# Fitting a minibinder to a nucleotidyl transferase domain

An exposed methionine, next to a leucine on one of the target's helices, marks the site studied here. The target is a polymerase nucleotidyl transferase domain-containing protein from Actinomycetes, and its partner is a 63-residue minibinder. All structures and binding outcomes below are computed, and none has been measured in the laboratory.

Target sequence: MESLASVAERCDAAVETARAELVTAVRRAYAQGMTQAEIAGQIGRSQPEVNRLLRFHGSSSRARALRDHSTRIRAAIRDAGGARVRVFGSTANGTDRPDSDVDLLFDMRKPLSLMQLSTLERELSGLIGARVDLVPESSIRPDLRERILQQAVPL

Starting binder: SLELPMNFEGGEEEEFHERNKDLDKYYTKIWLKLEGDYDAQIEIKKEFSRELYKEYEKFIKER

Computed backbone of the complex, before any changes:
């Protein structure tokens, strides 16, 4: 017989997966021109809930850390000559696990060395409490670019 | 692969970066030339990280 704790854990994981799928679909529909009202009507949710699904608002510890330190994260990237930091990957769509990397995208307006990027990744990792993968937009694979940019959520 | 953390005390980070300035320049030049080739850029970044970590291990042993 499965324990009550085990059932809860399995059910929580299933809910998280289903929510991530909905978030991805909602963000895609919005990016393609559907209004929040139209989305709300189609998915049977309120406009405030659709708005929350479109914003970066995960409940994981790293999602909270991202929001709590967003000013410092933006400042660190700006001080390095970068701009427009965004969250993408599992953290952006709400499917991140406790051991997931945090994927951050940014505009590298001033060329950075690999040492400077590594140092910045370590600094951000310390603030967030998770490993940060900091990716310049110019380094995105061409065949993934549209998908990543549609997924990306401003920090 | 798991990236091993580097921990520096006092002014060690500035000294470590200065000692490895040429390694940084070498790999950064290659990495920037590979713009548009994501797989190659990732591989160069990984190789740099591995080589830099070897230098970190030597640096720590000198403490």
């Amino acid at each position: 017989m499965e324990s009550l704790a085990s059932v809860a854990e399995r059910c929580d994981a299933a809910v998280e997966t289903a929510r991530a799928e909905l978030v991805t679909a909602v963000r895609r529909a919005y990016a393609q021109g559907m209004t929040q009202a139209e989305i709300a009507g189609q998915i049977g949710r309120s406009q405030p809930e659709v708005n929350r699904l479109l914003r970066f608002h995960g409940s994981s510890s790293r999602a909270r850390a991202l929001r709590d330190h967003s000013t410092r994260i933006r400042a660190a990237i700006r001080d390095a000559g970068g701009a427009r930091v965004r969250v993408f990957g599992s953290t952006a769509n709400g499917t991140d696990r406790p051991d997931s990397d945090v994927d951050l995208l940014f505009d590298m307006r001033k060329p950075l060395s690999l040492m400077q990027l590594s140092t910045l990744e370590r600094e951000l990792s310390g603030l967030i409490g998770a490993r940060v993968d900091l990716v310049p937009e110019s380094s995105i694979r061409p065949d993934l670019r549209e998908r990543i940019l549609q997924q990306a959520v401003p920090l | 692969s798991l990236e091993l953390p580097m921990n520096f005390e006092g002014g060690e980070e500035e000294e470590f970066h200065e000692r490895n300035k040429d390694l940084d320049k070498y790999y950064t030049k290659i990495w920037l030339k590979l713009e548009g080739d994501y797989d190659a850029q990732i591989e160069i970044k990984k190789e740099f990280s591995r080589e830099l970590y070897k230098e970190y291990e030597k640096f720590i042993k000198e403490r």

At the outset, two binder helices gather around the target's Leu114 and Met115. Each step mutates the running best, initially the starting binder, and is compared with it.

## Step 1: Ile44

What happens when isoleucine 44, in the binder's second helix, changes to phenylalanine?

Prediction: The mutation is expected to reduce affinity. Ile44 only grazes the target's Leu114, and the larger ring finds no lasting contact with the target. Ile44 stays.

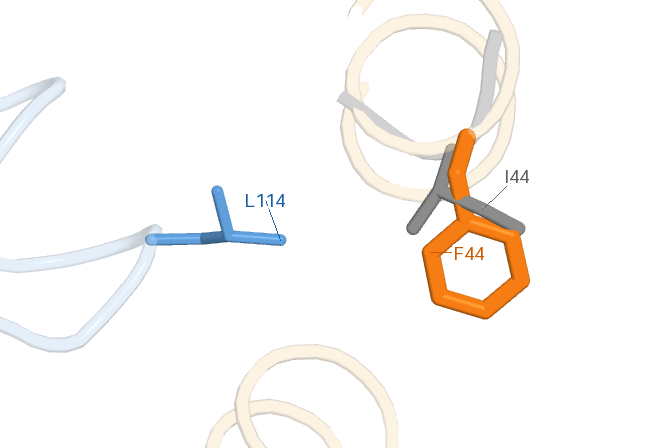
Isoleucine 44 to phenylalanine near target Leu114, with the old side chain gray, the new one orange and the target blue. Only one of the repeated predictions is pictured each time, with dashes for its possible hydrogen bonds; some don't hold up in repeat predictions, and the text doesn't count them.

## Step 2: Thr28

How does threonine 28 to phenylalanine, in the first helix, fare?

Prediction: It is predicted to impair binding severely. Thr28 rests on the target's Ser113 and hydrogen-bonds to the backbone of Leu114, whereas the variant has no reliable placement. The ring cannot make that bond and is probably too bulky here.

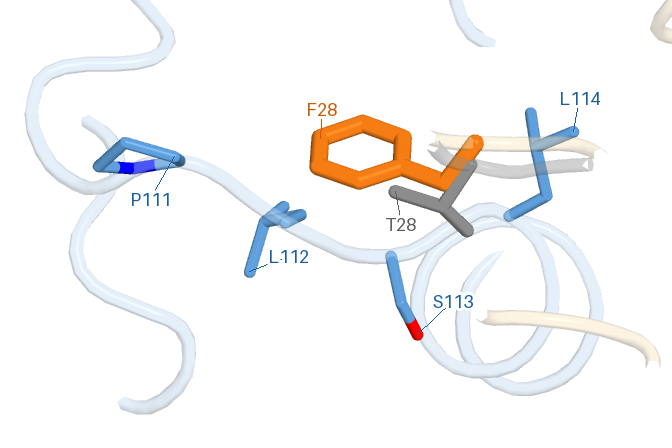
Threonine 28 to phenylalanine, overlaid on the earlier pose beside target Pro111, Leu112, Ser113 and Leu114.

## Step 3: Thr28 and Tyr38

What about threonine 28 to tryptophan together with tyrosine 38 to leucine?

Prediction: The pair is expected to reduce affinity greatly. Thr28 again loses its hydroxyl, and the second helix loses the ring that lies against target Arg141. With no trustworthy modelled complex, the blame cannot be divided. Neither mutation is kept.

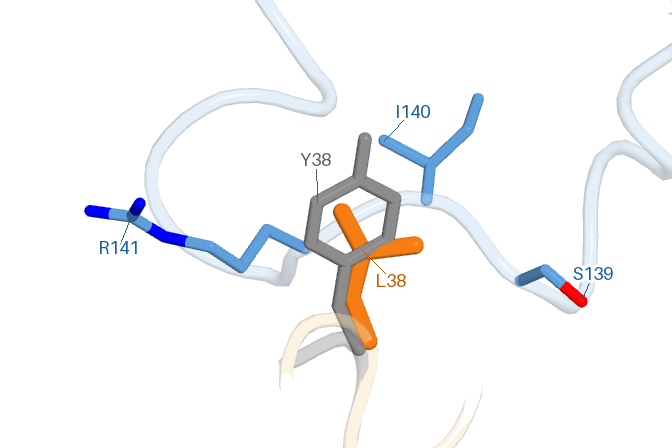
Tyrosine 38 to leucine, overlaid on the earlier pose beside target Ser139, Ile140 and Arg141.

## Step 4: Gly36

In the loop between the helices, what does glycine 36 to serine do?

Prediction: Serine is predicted to impair binding. Both residues merely brush the target's Ser138 and Pro142, so the contacts offer no explanation. The turn may need glycine's backbone freedom.

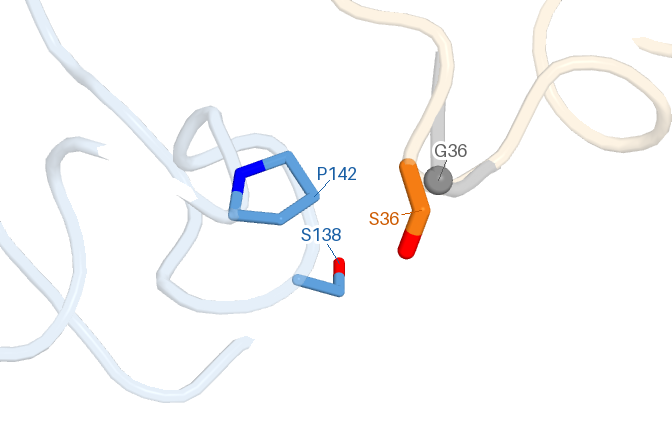
Glycine 36 to serine near target Ser138 and Pro142.

## Step 5: Asp24

What follows from aspartate 24 to leucine, in the first helix?

Prediction: A large loss of affinity is expected. Asp24 hydrogen-bonds to target Ser113 and to the backbone of Leu114 and Met115, while also leaning on Met115. It probably caps the exposed amide groups where the target helix begins. Leucine cannot do this, and the variant's position becomes uncertain.

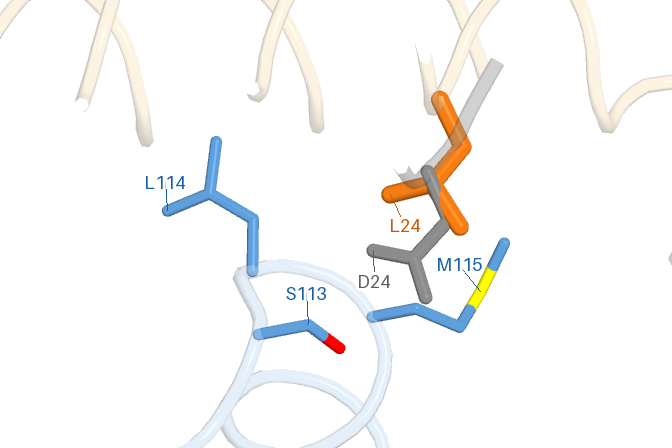
Aspartate 24 to leucine beside target Ser113, Leu114 and Met115.

## Step 6: Asn20

One helical turn earlier, how does asparagine 20 to glutamine compare?

Prediction: This mutation is predicted to impair binding sharply. Gln20 settles against target Met115, which Asn20 hardly reaches. However, binder Glu13 loses its salt bridge to target Arg122, and binder His17 stops packing against Met115 and Thr119. The added length may displace this stretch of helix.

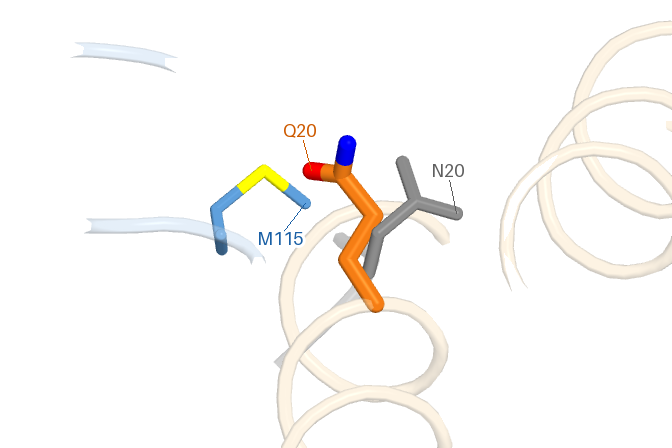
Asparagine 20 to glutamine beside target Met115.

## Step 7: Asp24 and Phe48

What if aspartate 24 to glutamate is combined with phenylalanine 48 to tyrosine?

Prediction: Together they are expected to reduce affinity drastically, and no dependable arrangement emerges. Glutamate may be too long for Asp24's hydrogen bonds, while tyrosine adds a hydroxyl where Phe48, in the second helix, meets the target's nonpolar Leu114 and Met115. Either could be responsible. The starting binder remains the running best.

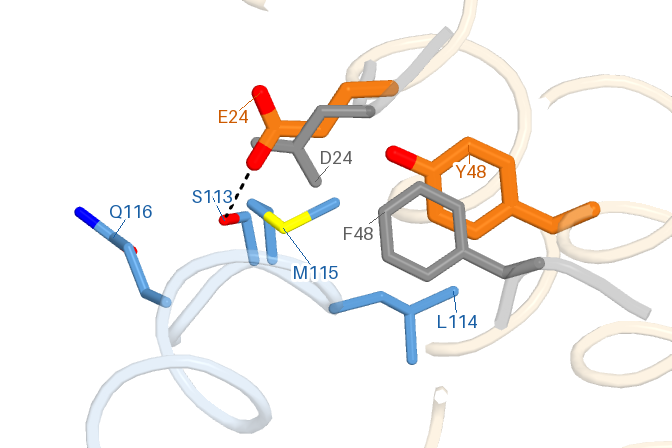
Aspartate 24 to glutamate and phenylalanine 48 to tyrosine around target Ser113, Leu114, Met115 and Gln116.

## Step 8: Glu3

In the N-terminal loop, what comes of glutamate 3 to phenylalanine?

Prediction: The mutation is predicted to improve binding and is carried forward. Glu3 only skims target Arg131, but Phe3 lies against Leu114, Leu117, Ser118 and Glu121, plausibly anchoring the loop by burying nonpolar surface. Binder Ser1 gains hydrogen bonds to target Asp101 and Glu121, as does binder Glu13 to Thr119, though binder Trp31 leaves Pro136.

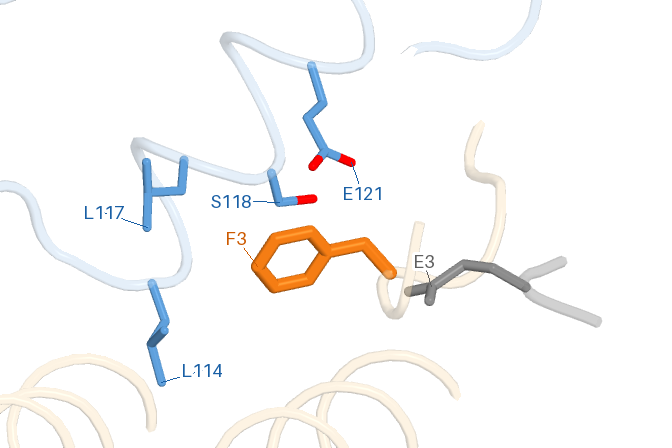
Glutamate 3 to phenylalanine, with the old binder overlaid on the new pose, beside target Leu114, Leu117, Ser118 and Glu121.

## Step 9: His17

How does the first helix respond to histidine 17 to glutamate?

Prediction: Glutamate is expected to enhance affinity, and it joins the running best. It retains histidine's packing against target Met115 and hydrogen bond to Thr119, but no longer packs against that threonine. Binder Ser1 and Leu52 gain packing on target Asp133 and Met115, respectively, while binder Glu13 loses its bond to Thr119 and binder Glu35 leaves Ser138. These trades do not clearly explain the gain.

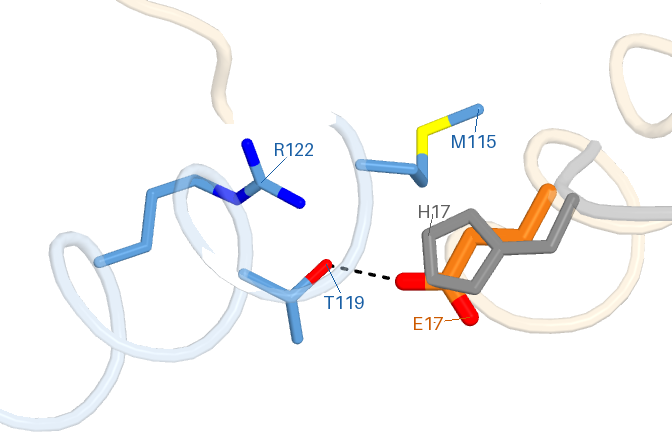
Histidine 17 to glutamate beside target Met115, Thr119 and Arg122.

## Step 10: Glu13

What is the effect of glutamate 13 to glutamine, in the same helix?

Prediction: Binding is predicted to stay about the same. The salt bridge to target Arg122 gives way to faint contact with Thr119 and Arg122, suggesting that this charge pair contributes little. The running best keeps Glu13.

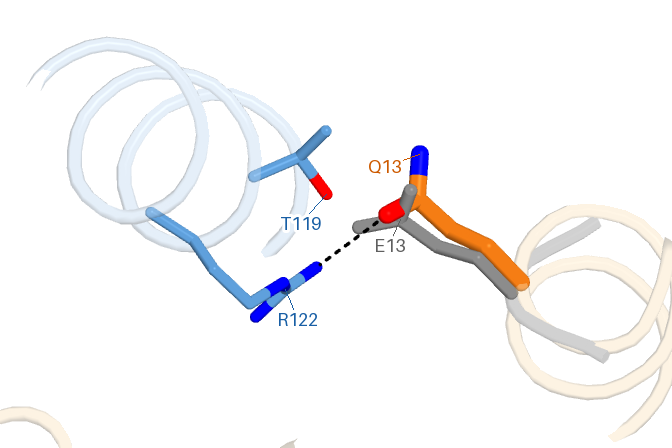
Glutamate 13 to glutamine near target Thr119 and Arg122.

## Step 11: Tyr27

Farther along that helix, what does tyrosine 27 to serine bring?

Prediction: It is expected to reduce affinity steeply. Tyr27 has only marginal contact with target Leu114, yet the serine variant cannot be placed with confidence. The ring may support the binder's own fold.

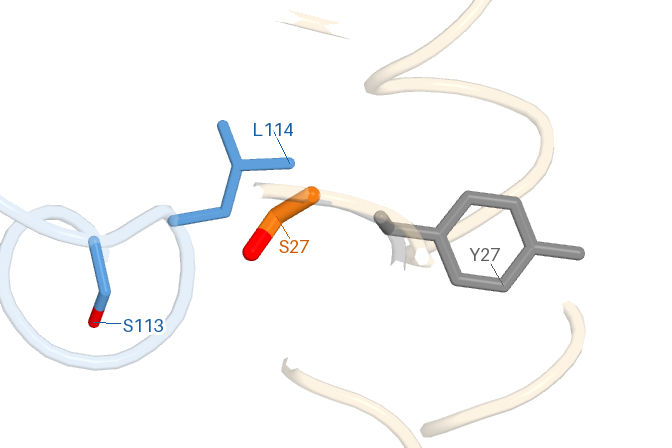
Tyrosine 27 to serine, overlaid on the earlier pose near target Ser113 and Leu114.

## Step 12: Phe8

How does phenylalanine 8 to tyrosine play out in the N-terminal loop?

Prediction: The added hydroxyl is predicted to impair binding. Phe8 rests against target Arg122, which Tyr8 scarcely meets. Binder Lys45 gains packing on target Leu114, but binder Ser1 leaves Asp133 and Phe3 loses a backbone hydrogen bond to target Arg131, hinting that the loop shifts.

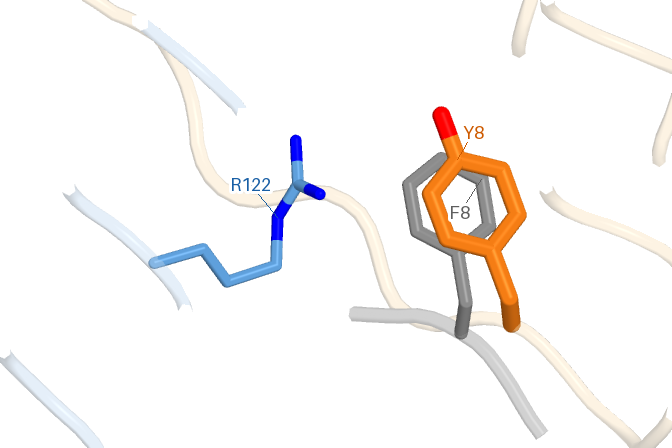
Phenylalanine 8 to tyrosine beside target Arg122.

## Step 13: Glu17

What happens with glutamate 17 to tryptophan?

Prediction: Affinity is expected to fall greatly. Trp17 still contacts target Met115 but lacks the hydrogen bond to Thr119 that both histidine and glutamate make, a plausible cause. Elsewhere, contacts form with target Pro136, Ser138 and Ser139, while others with Pro111, Arg122 and Asp133 disappear. Glu17 stays.

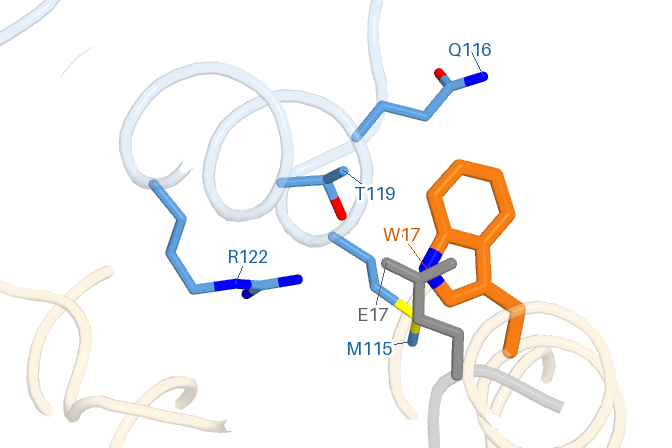
Glutamate 17 to tryptophan beside target Met115, Gln116, Thr119 and Arg122.

## Step 14: Tyr38

In the second helix, how does tyrosine 38 to isoleucine fare?

Prediction: Isoleucine is predicted to impair binding. In the running best, Tyr38 spans target Ile140, Arg141 and Pro142. Ile38 meets Ser139 and Arg141 instead, and binder Leu32 loses target Pro111. A broad ring probably covers this surface better than a short, branched chain.

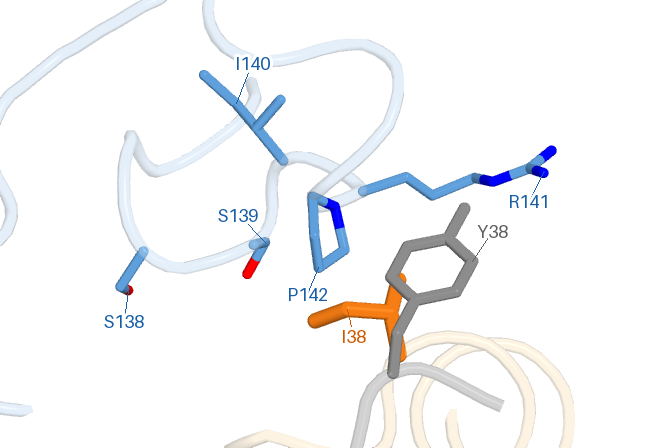
Tyrosine 38 to isoleucine beside the target stretch from Ser138 to Pro142.

## Step 15: Gln41 and Leu52

What results from glutamine 41 to arginine plus leucine 52 to tyrosine, both in the second helix?

Prediction: The pair is expected to enhance affinity, and both are carried forward. Gln41 by now makes only glancing contact with target Ser139, whereas the longer Arg41 packs against it and hydrogen-bonds to Ser138 and Ser139. Tyr52 sits on target Met115, as leucine does. The new bonds may help, but neither mutation is tested alone.

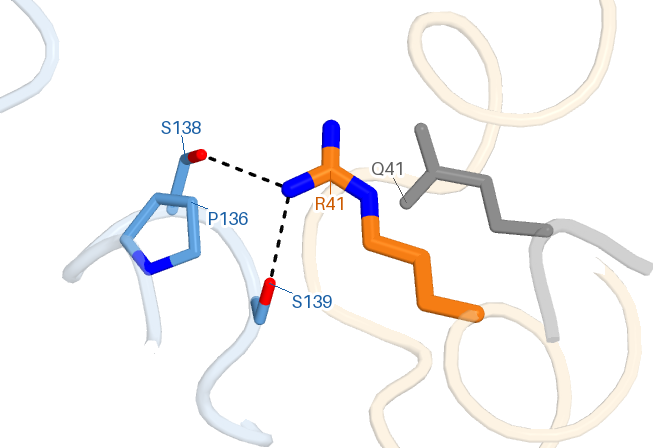
Glutamine 41 to arginine beside target Pro136, Ser138 and Ser139.

## Step 16: Phe3

Back in the N-terminal loop, what does phenylalanine 3 to leucine do?

Prediction: Expected affinity is essentially unchanged. Phe3 now lies on target Ser118 and Glu121, while Leu3 moves to Arg122, whose salt bridge with binder Glu13 is lost. Either hydrophobic side chain seems to find a resting place. Phe3 is retained.

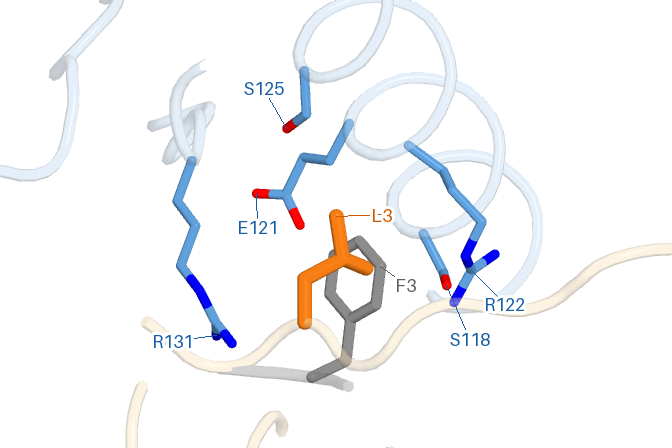
Phenylalanine 3 to leucine near target Ser118, Glu121 and Arg122.

## What this target wants

The overall best comes from step 15 and carries glutamate 3 to phenylalanine, histidine 17 to glutamate, glutamine 41 to arginine and leucine 52 to tyrosine. It is predicted to bind far better than the start, with a confidently modelled interface.

Final binder: SLFLPMNFEGGEEEEFEERNKDLDKYYTKIWLKLEGDYDARIEIKKEFSREYYKEYEKFIKER

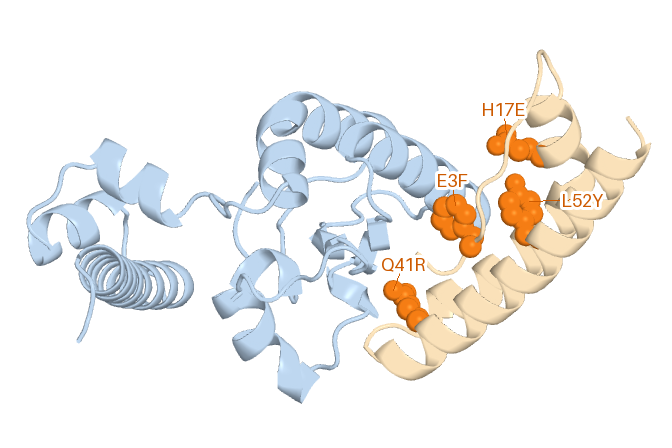
The whole final complex, with the target pale blue, the binder pale orange and the mutated side chains as orange spheres.

The predictions favor short polar side chains, binder Asp24 and Thr28, hydrogen-bonding to the backbone where the target's Leu114 and Met115 begin a helix. Around them, binder Trp31, Phe48 and Tyr52 cover the hydrophobic patch, and position 17 does best as a glutamate that reaches target Thr119.

Toward the edges, they favor a hydrophobic residue at binder position 3, phenylalanine at 8, glycine at 36 and tyrosine at 38. Arg41, which bonds to the target's serines, is favored in combination with Tyr52, while the charge at 13 appears dispensable.

They argue against replacing the hydrogen-bonding residues at 17, 24 or 28 with bulky hydrophobic ones. They also counsel care with binder Asn20, Tyr27 and Ile44, where the substitutions tried lower predicted affinity even though the original residues hardly touch the target.